Researcher: The target is a VRR-NUC domain-containing protein from Deinococcus: MDLTEAETEAQISDILIRHGWYPVKTDAALVIRGRGRVPRSHIPQGFPDMTYLLALSGTPLCLAALVETKTVTGKLSDAQTAKHAELRDLYGIRTHVLREPAQALALVGEGRRVVGLLRDRQQGRGP

The starting binder is a nanobody: QVQLVESGGGLVQPGRSLRLSCAASGYDISDKISAWYRQAPGKQRELVASILHDGVTYYADSVKGRFTISRDNGKNTVYLQMNSLKPEDTAVYYCNVDAGKYWGQGTQVTVSS

The predicted pose of the binder on its target:
């Protein structure tokens, strides 16, 4: 049974939230304003749908994972393709296109690794 | 070639236990995330339990306290111990390794009187 994009995003969010990530909707989706629909203010066109944040306790920073959710066969729009390339090429920022909820576990794992390395350093076990 | 072979499924009465095994070949799972998913007829596949690279585990609320995921790196195998089985646990159970990268063929678990 193939999930819709919305169902996939919901399951991805559930996995990440249960592992301590804070979800932020960052798409440039239209919102109703008066009698029309306008883009969500301050979000660049093509920006990934969701940004998930994970605390790096004891530091002024957090981790962010930028996630674009697609169905198995879904394609990035031209705006999404261009924005993802801009983030990668000009800023070195990775985006993640996830098509199945289990793929969120990769982000959980990477977050665990970083948090673990930081905790070891704070306790004097790392360089 | 990577293969995941699930075993341990079957028909059992409510309140009984089963232990599922997922033996991996062609791929070392010791530093990978492993998970068990299940899919009941007419329902979407759902994450049941996962074990992360560092051994930390996650469980769906519906199975917490009854199911235990574990990994034996020496045997390259991940397990799901299922205690106090209920009819609602009836599903095909799928082993997953490396966060969605490799899937087993599924093993049927049926909990019925």
């Amino acid at each position: 049974m193939d999930l819709t994009e919305a169902e996939t995003e919901a399951q991805i969010s559930d996995i990440l939230i249960r592992h301590g990530w804070y979800p932020v909707k960052t798409d440039a989706a239209l919102v109703i304003r008066g009698r029309g629909r306008v883009p969500r203010s301050h979000i660049p066109q093509g920006f990934p749908d969701m940004t998930y944040l994970l605390a790096l306790s004891g530091t002024p920073l957090c981790l962010a994972a930028l996630v674009e959710t697609k169905t198995v066969t879904g394609k990035l729009s031209d705006a999404q393709t261009a924005k993802h390339a801009e983030l990668r090429d000009l800023y070195g920022i990775r985006t993640h296109v996830l098509r199945e909820p289990a793929q969120a576990l990769a982000l959980v794992g990477e977050g665990r690794r970083v948090v673990g390395l930081l905790r070891d350093r704070q306790q004097g076990r790392g360089p | 070639q990577v293969q995941l072979v699930e075993s341990g499924g079957g028909l059992v009465q409510p309140g009984r236990s089963l232990r599922l095994s997922c033996a991996a070949s062609g791929y070392d799972i010791s530093d990978k995330i492993s998970a068990w998913y299940r899919q009941a007829p007419g329902k979407q596949r759902e994450l049941v339990a996962s074990i992360l690279h560092d051994g930390v585990t996650y469980y769906a609320d519906s199975v917490k306290g009854r199911f235990t995921i574990s990994r034996d790196n020496g045997k390259n195998t991940v397990y799901l111990q299922m205690n106090s089985l209920k009819p609602e646990d009836t599903a095909v159970y799928y082993c997953n390794v490396d966060a969605g990268k490799y899937w087993g063929q599924g093993t049927q678990v049926t909990v019925s009187s």

Where do they meet?

Modeller: On a mostly helical surface. With each chain numbered sequentially, binder CDR2 lies against target R18, H19 and the stretch from L105 to R113. CDR1 and CDR3 meet target L105, while the framework reaches E100, A102 and the N-terminal region. All structures and binding outcomes here are computed, and none has been measured.

Researcher: Does L52D with H53F bind more tightly or more loosely than the start?

Modeller: More loosely, by prediction. In CDR2, binder L52 rests on target V108 and R112, and H53 on G109 and R113. The variant has no reliable pose, so its contacts are unknown. A charge may be unwelcome beside the valine, but the two mutations can't be separated. The start remains the working design, the best so far and the base for each trial.

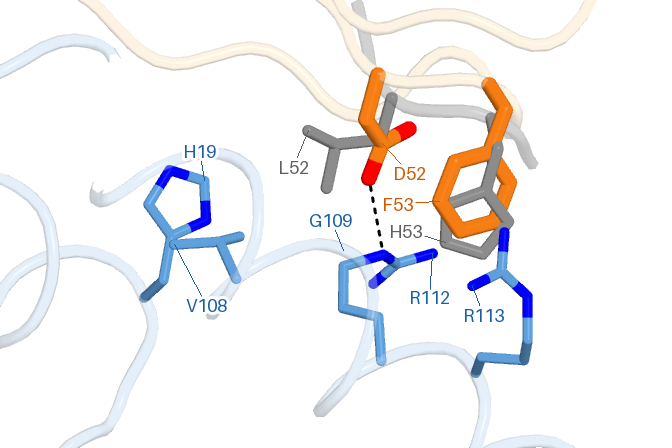
L52D and H53F near target V108, G109, R112 and R113, with old side chains gray, new ones orange and target residues blue. Only one of the repeated predictions is pictured each time, with dashes for its possible hydrogen bonds; only those that persist from model to model count as bonds in the text.

Researcher: Is A35K with V56Q an improvement?

Modeller: No, a large predicted regression. Binder A35 in CDR1 grazes target L105, and V56 in CDR2 leans on target R112. No convincing complex emerges, perhaps because a long, charged lysine fits badly beside leucine.

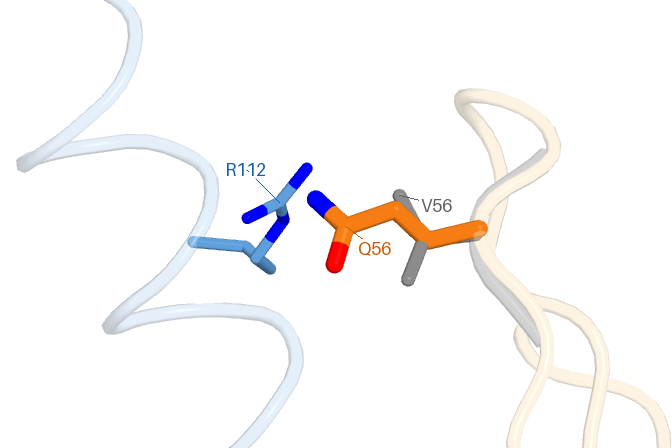
V56Q beside target R112, with the variant laid onto the earlier pose.

Researcher: How would you characterise L52I with H53W?

Modeller: Impaired binding, as modelled, with an uncertain pose. Isoleucine keeps binder position 52 hydrophobic but branches nearer the backbone, and tryptophan adds bulk at 53, opposite target G109. Either could disturb the fit against that helix.

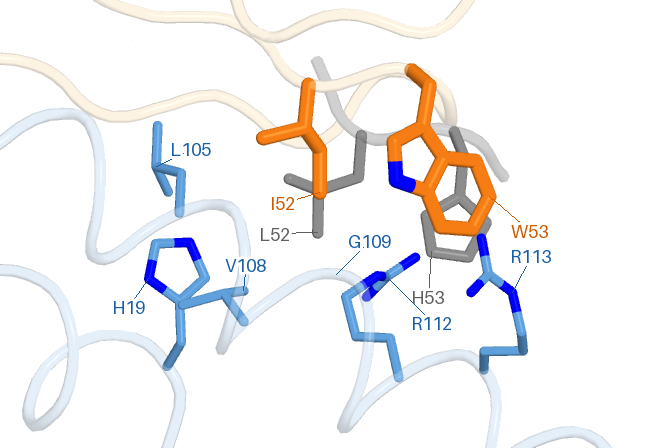
L52I and H53W with target L105, V108, G109, R112 and R113.

Researcher: Would L52I with N96S hurt?

Modeller: Yes, it's predicted to hurt badly. Binder N96 in CDR3 only brushes target A102, and no dependable pose shows what serine does. Both losing pairs with L52I cast suspicion on it without isolating it.

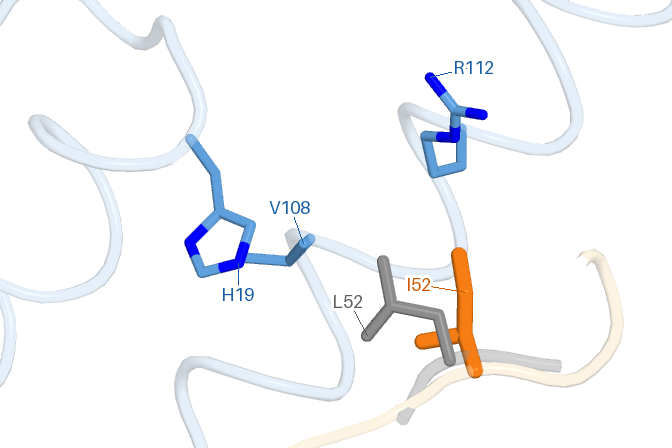
L52I near target H19, V108 and R112, overlaid on the earlier pose.

Researcher: What's your verdict on D54Q with V56Y?

Modeller: Strongly unfavourable in the prediction, which finds no settled pose. Binder D54 in CDR2 has little contact with target R112, but its negative charge may still suit this arginine-rich patch, and glutamine removes it. The tyrosine's share in the result is unknown.

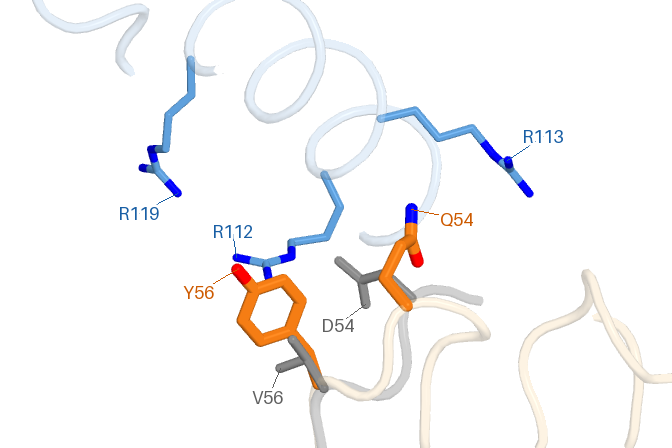
V56Y and D54Q near target R112, R113 and R119, overlaid on the earlier pose.

Researcher: Does L52F with V56R reduce binding?

Modeller: Yes, predicted binding falls sharply. Both original binder residues lie against target R112. The variant can't be placed with confidence, though arginine at 56 might repel R112, and phenylalanine might crowd position 52.

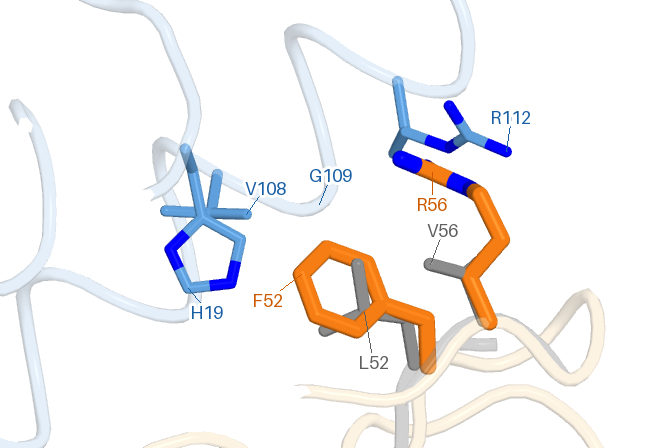
L52F and V56R near target V108 and R112, overlaid on the earlier pose.

Researcher: Is I33S with V56F tighter or looser?

Modeller: Tighter, the prediction says. Binder F56 keeps valine's contact with target R112 and also reaches H19, plausibly because a flat ring packs well against arginine and histidine. In CDR1, serine at 33 gives up most of isoleucine's contact with target L105, while nearby D31 gains a salt bridge to target R113. Neither mutation can take sole credit, and both enter the working design.

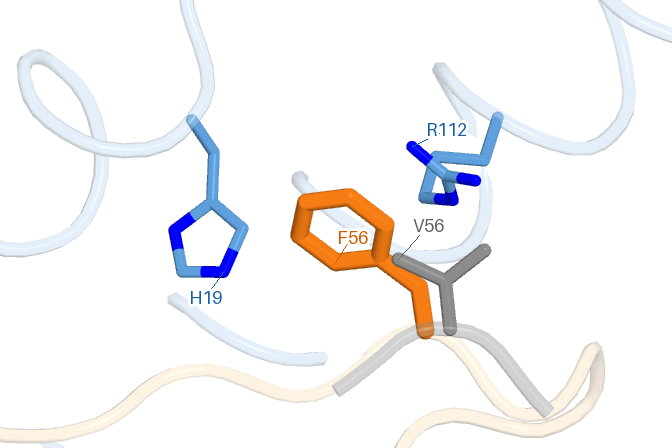
V56F with target H19 and R112.

Researcher: Does S50T with Y58F improve on that?

Modeller: No, binding is expected to be much worse. In CDR2, binder S50 touches target L105, and Y58 lies on R18 and H19. Adding a methyl at one and removing a hydroxyl at the other leaves no trustworthy pose. The hydroxyl may matter beside those polar residues, but the contacts don't establish that.

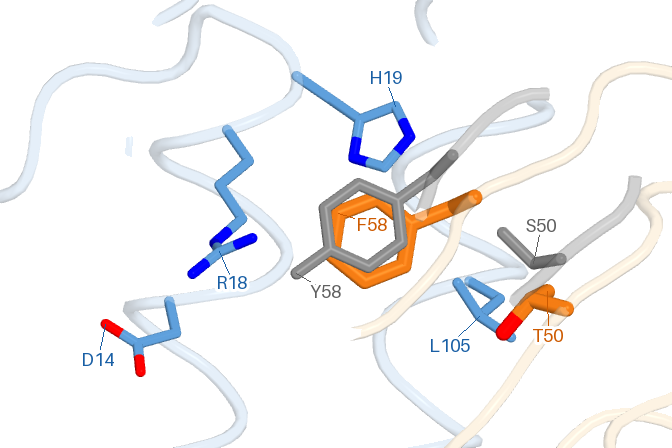
Y58F and S50T with target D14, R18, H19 and L105.

Researcher: What's the outcome of S50Y with F56Y?

Modeller: Greatly improved predicted binding. Binder Y50 still touches target L105 and now hydrogen bonds to R18 and H19, while Y56 keeps phenylalanine's partners. That suggests position 50 drives the gain, with a ring for the leucine and a hydroxyl for the polar pair, although it isn't tested alone. The framework contacts shift too: binder Q44 trades packing on target E7 for M1, R45 loses a backbone hydrogen bond to Q11, and L47 leaves I15. Both mutations carry forward.

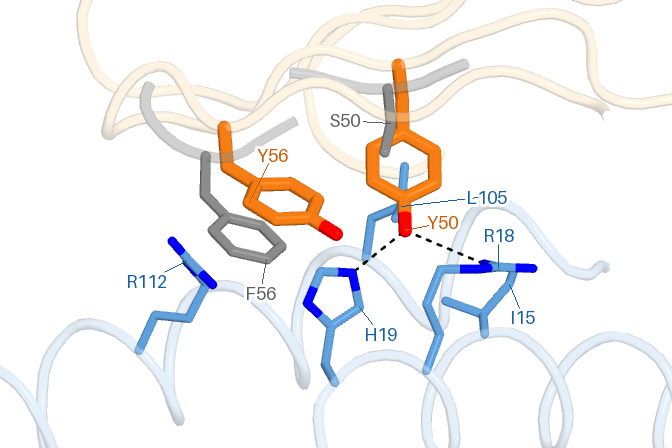
S50Y and F56Y with target I15, R18, H19, L105 and R112.

Researcher: Would H53D with G100Y do harm?

Modeller: Yes, considerable harm is predicted, and the pose becomes unreliable. Aspartate might seem to suit target R113, but it may not replace the packing of binder H53 there and on G109. Binder G100 in CDR3 skims target E100 and A102, where tyrosine may lack room.

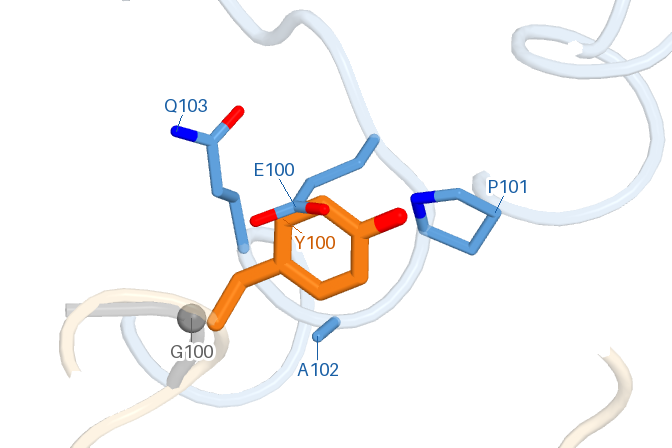
G100Y near target E100, P101, A102 and Q103, overlaid on the earlier pose.

Researcher: How do you judge Y50I with Y58G?

Modeller: Unfavourable; modelled binding goes down, and the nanobody docks differently. Binder I50 packs against target L105 and A106 but can't make tyrosine's hydrogen bonds to R18 and H19. Binder Y58 both hydrogen bonds to and rests on target R18, whereas G58 only skims A102 and L105. Losing both anchors on R18 probably lets the binder shift.

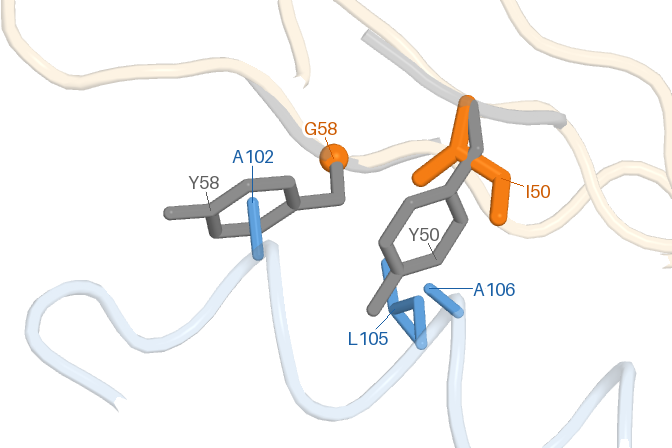
Y50I and Y58G near target A102, L105 and A106, with the old binder laid onto the new pose.

Researcher: Does Y50Q with H53D weaken binding?

Modeller: Yes, greatly, according to the prediction, and no clear pose remains. Glutamine can hydrogen bond, but probably can't span target L105, R18 and H19 as binder Y50 does. H53D also appears in an earlier losing pair, so it may share the blame.

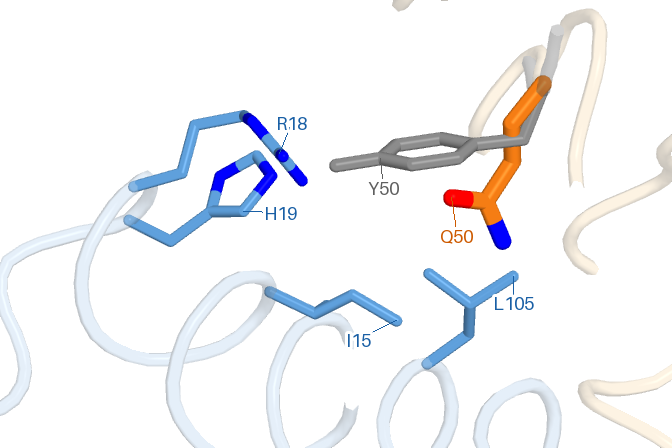
Y50Q near target I15, R18, H19 and L105, overlaid on the earlier pose.

Researcher: Tighter or looser with D31F and Y56L?

Modeller: Looser, as computed. Binder D31 makes a salt bridge and a backbone hydrogen bond with target R113, which F31 hardly reaches. L56 keeps target R112 but loses H19. Binder Y50 also loses its bond to target R18, and L52 its contact with R112, so the loosening seems to spread through CDR2.

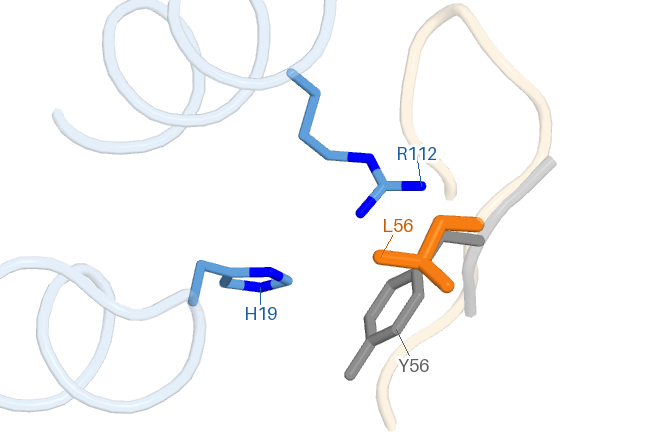
Y56L with target H19 and R112.

Researcher: Is Y56H with A99Q a step forward?

Modeller: No, a large predicted step back, without a credible pose. Binder A99 in CDR3 nestles against target Q103, L105 and A106, where glutamine may be too big. Histidine offers a smaller, more polar ring at 56, which may cover target H19 and R112 less well.

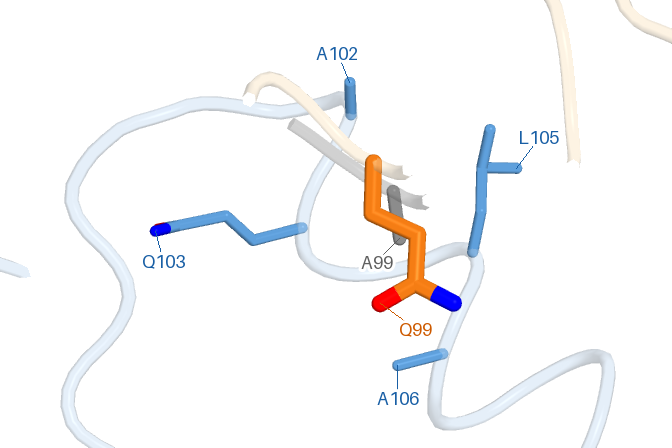
A99Q with target A102, Q103, L105 and A106.

Researcher: How does Y56Q with A99G fare?

Modeller: Predicted binding is severely impaired. Binder Q56 touches and hydrogen bonds to target R112 but misses H19. G99 swaps alanine's packing for a backbone hydrogen bond with target Q103. Binder L52 regains target V108, while Y50 loses its bond to R18. The new hydrogen bonds apparently don't repay the lost packing.

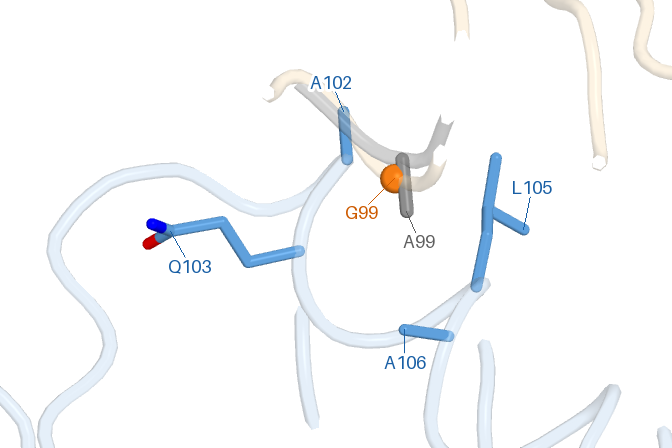
A99G with target A102, Q103, L105 and A106.

Researcher: Would Y56F with N96L hurt?

Modeller: No, it's predicted to help. Binder F56 lies on target H19 and R112 as tyrosine does, so the hydroxyl looks dispensable. L96, like asparagine, scarcely meets target A102. The additions are in the framework, where binder Y37 now packs on and hydrogen bonds to target E100, and R45 forms a salt bridge with target D2. Contacts at the mutated positions don't explain the gain. Both mutations join the working design.

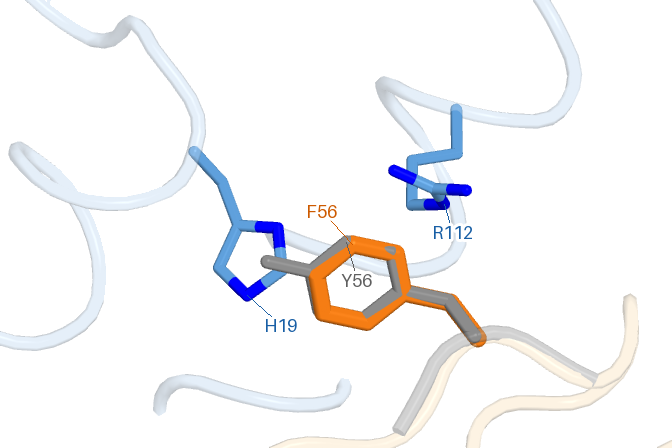
Y56F with target H19 and R112.

Researcher: What verdict would you give D31N with H53L?

Modeller: Very unfavourable, by prediction. Binder D31 holds target R113, and H53 lies on G109 and R113, but neither replacement keeps a stable contact. Neutral asparagine can't form the salt bridge, and the pair probably releases that end of the interface.

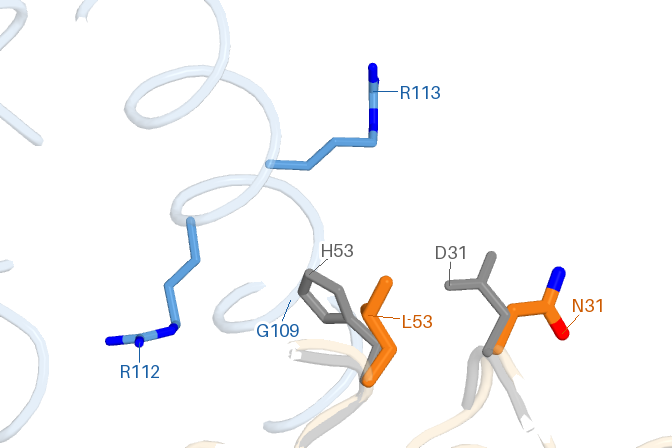
H53L and D31N with target G109, R112 and R113.

Researcher: Which design is best overall?

Modeller: The one carrying I33S, S50Y, V56F and N96L. It has a confident modelled interface and is predicted to bind far better than the start: QVQLVESGGGLVQPGRSLRLSCAASGYDISDKSSAWYRQAPGKQRELVAYILHDGFTYYADSVKGRFTISRDNGKNTVYLQMNSLKPEDTAVYYCLVDAGKYWGQGTQVTVSS

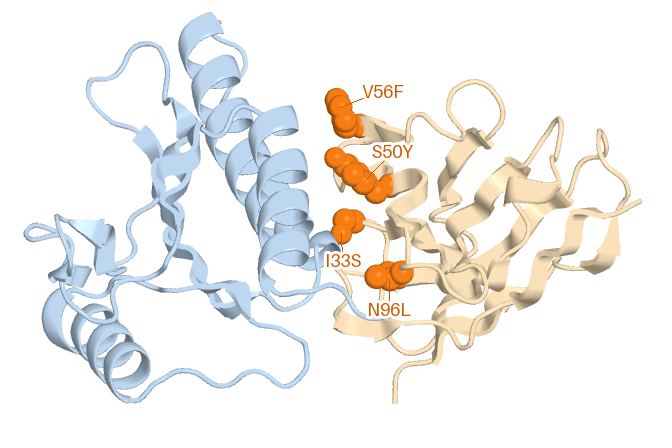
The final complex, with the target pale blue, the binder pale orange and side chains that differ from the start as orange spheres.

Researcher: So what does this target want from a binder?

Modeller: The predictions favour aromatic rings in CDR2: tyrosine at binder position 50 between target L105 and H19, phenylalanine or tyrosine at 56 across H19 and R112, and tyrosine at 58 on R18. They favour acids facing the target's arginines, with binder D31 on R113 and D54 on R112, and keeping L52 and H53 against that same helix. Binder A99 suits the close fit by target L105 and A106. In the framework, Y37, R45 and W103 hold target E100, while Q44 and R45 engage the N-terminal region.

They disfavour variants that remove those rings or acids, put positive charge at 35 or 56, replace 52 or 53, or resize 99 or 100. Every trial pairs two mutations, so each single-position preference remains an inference.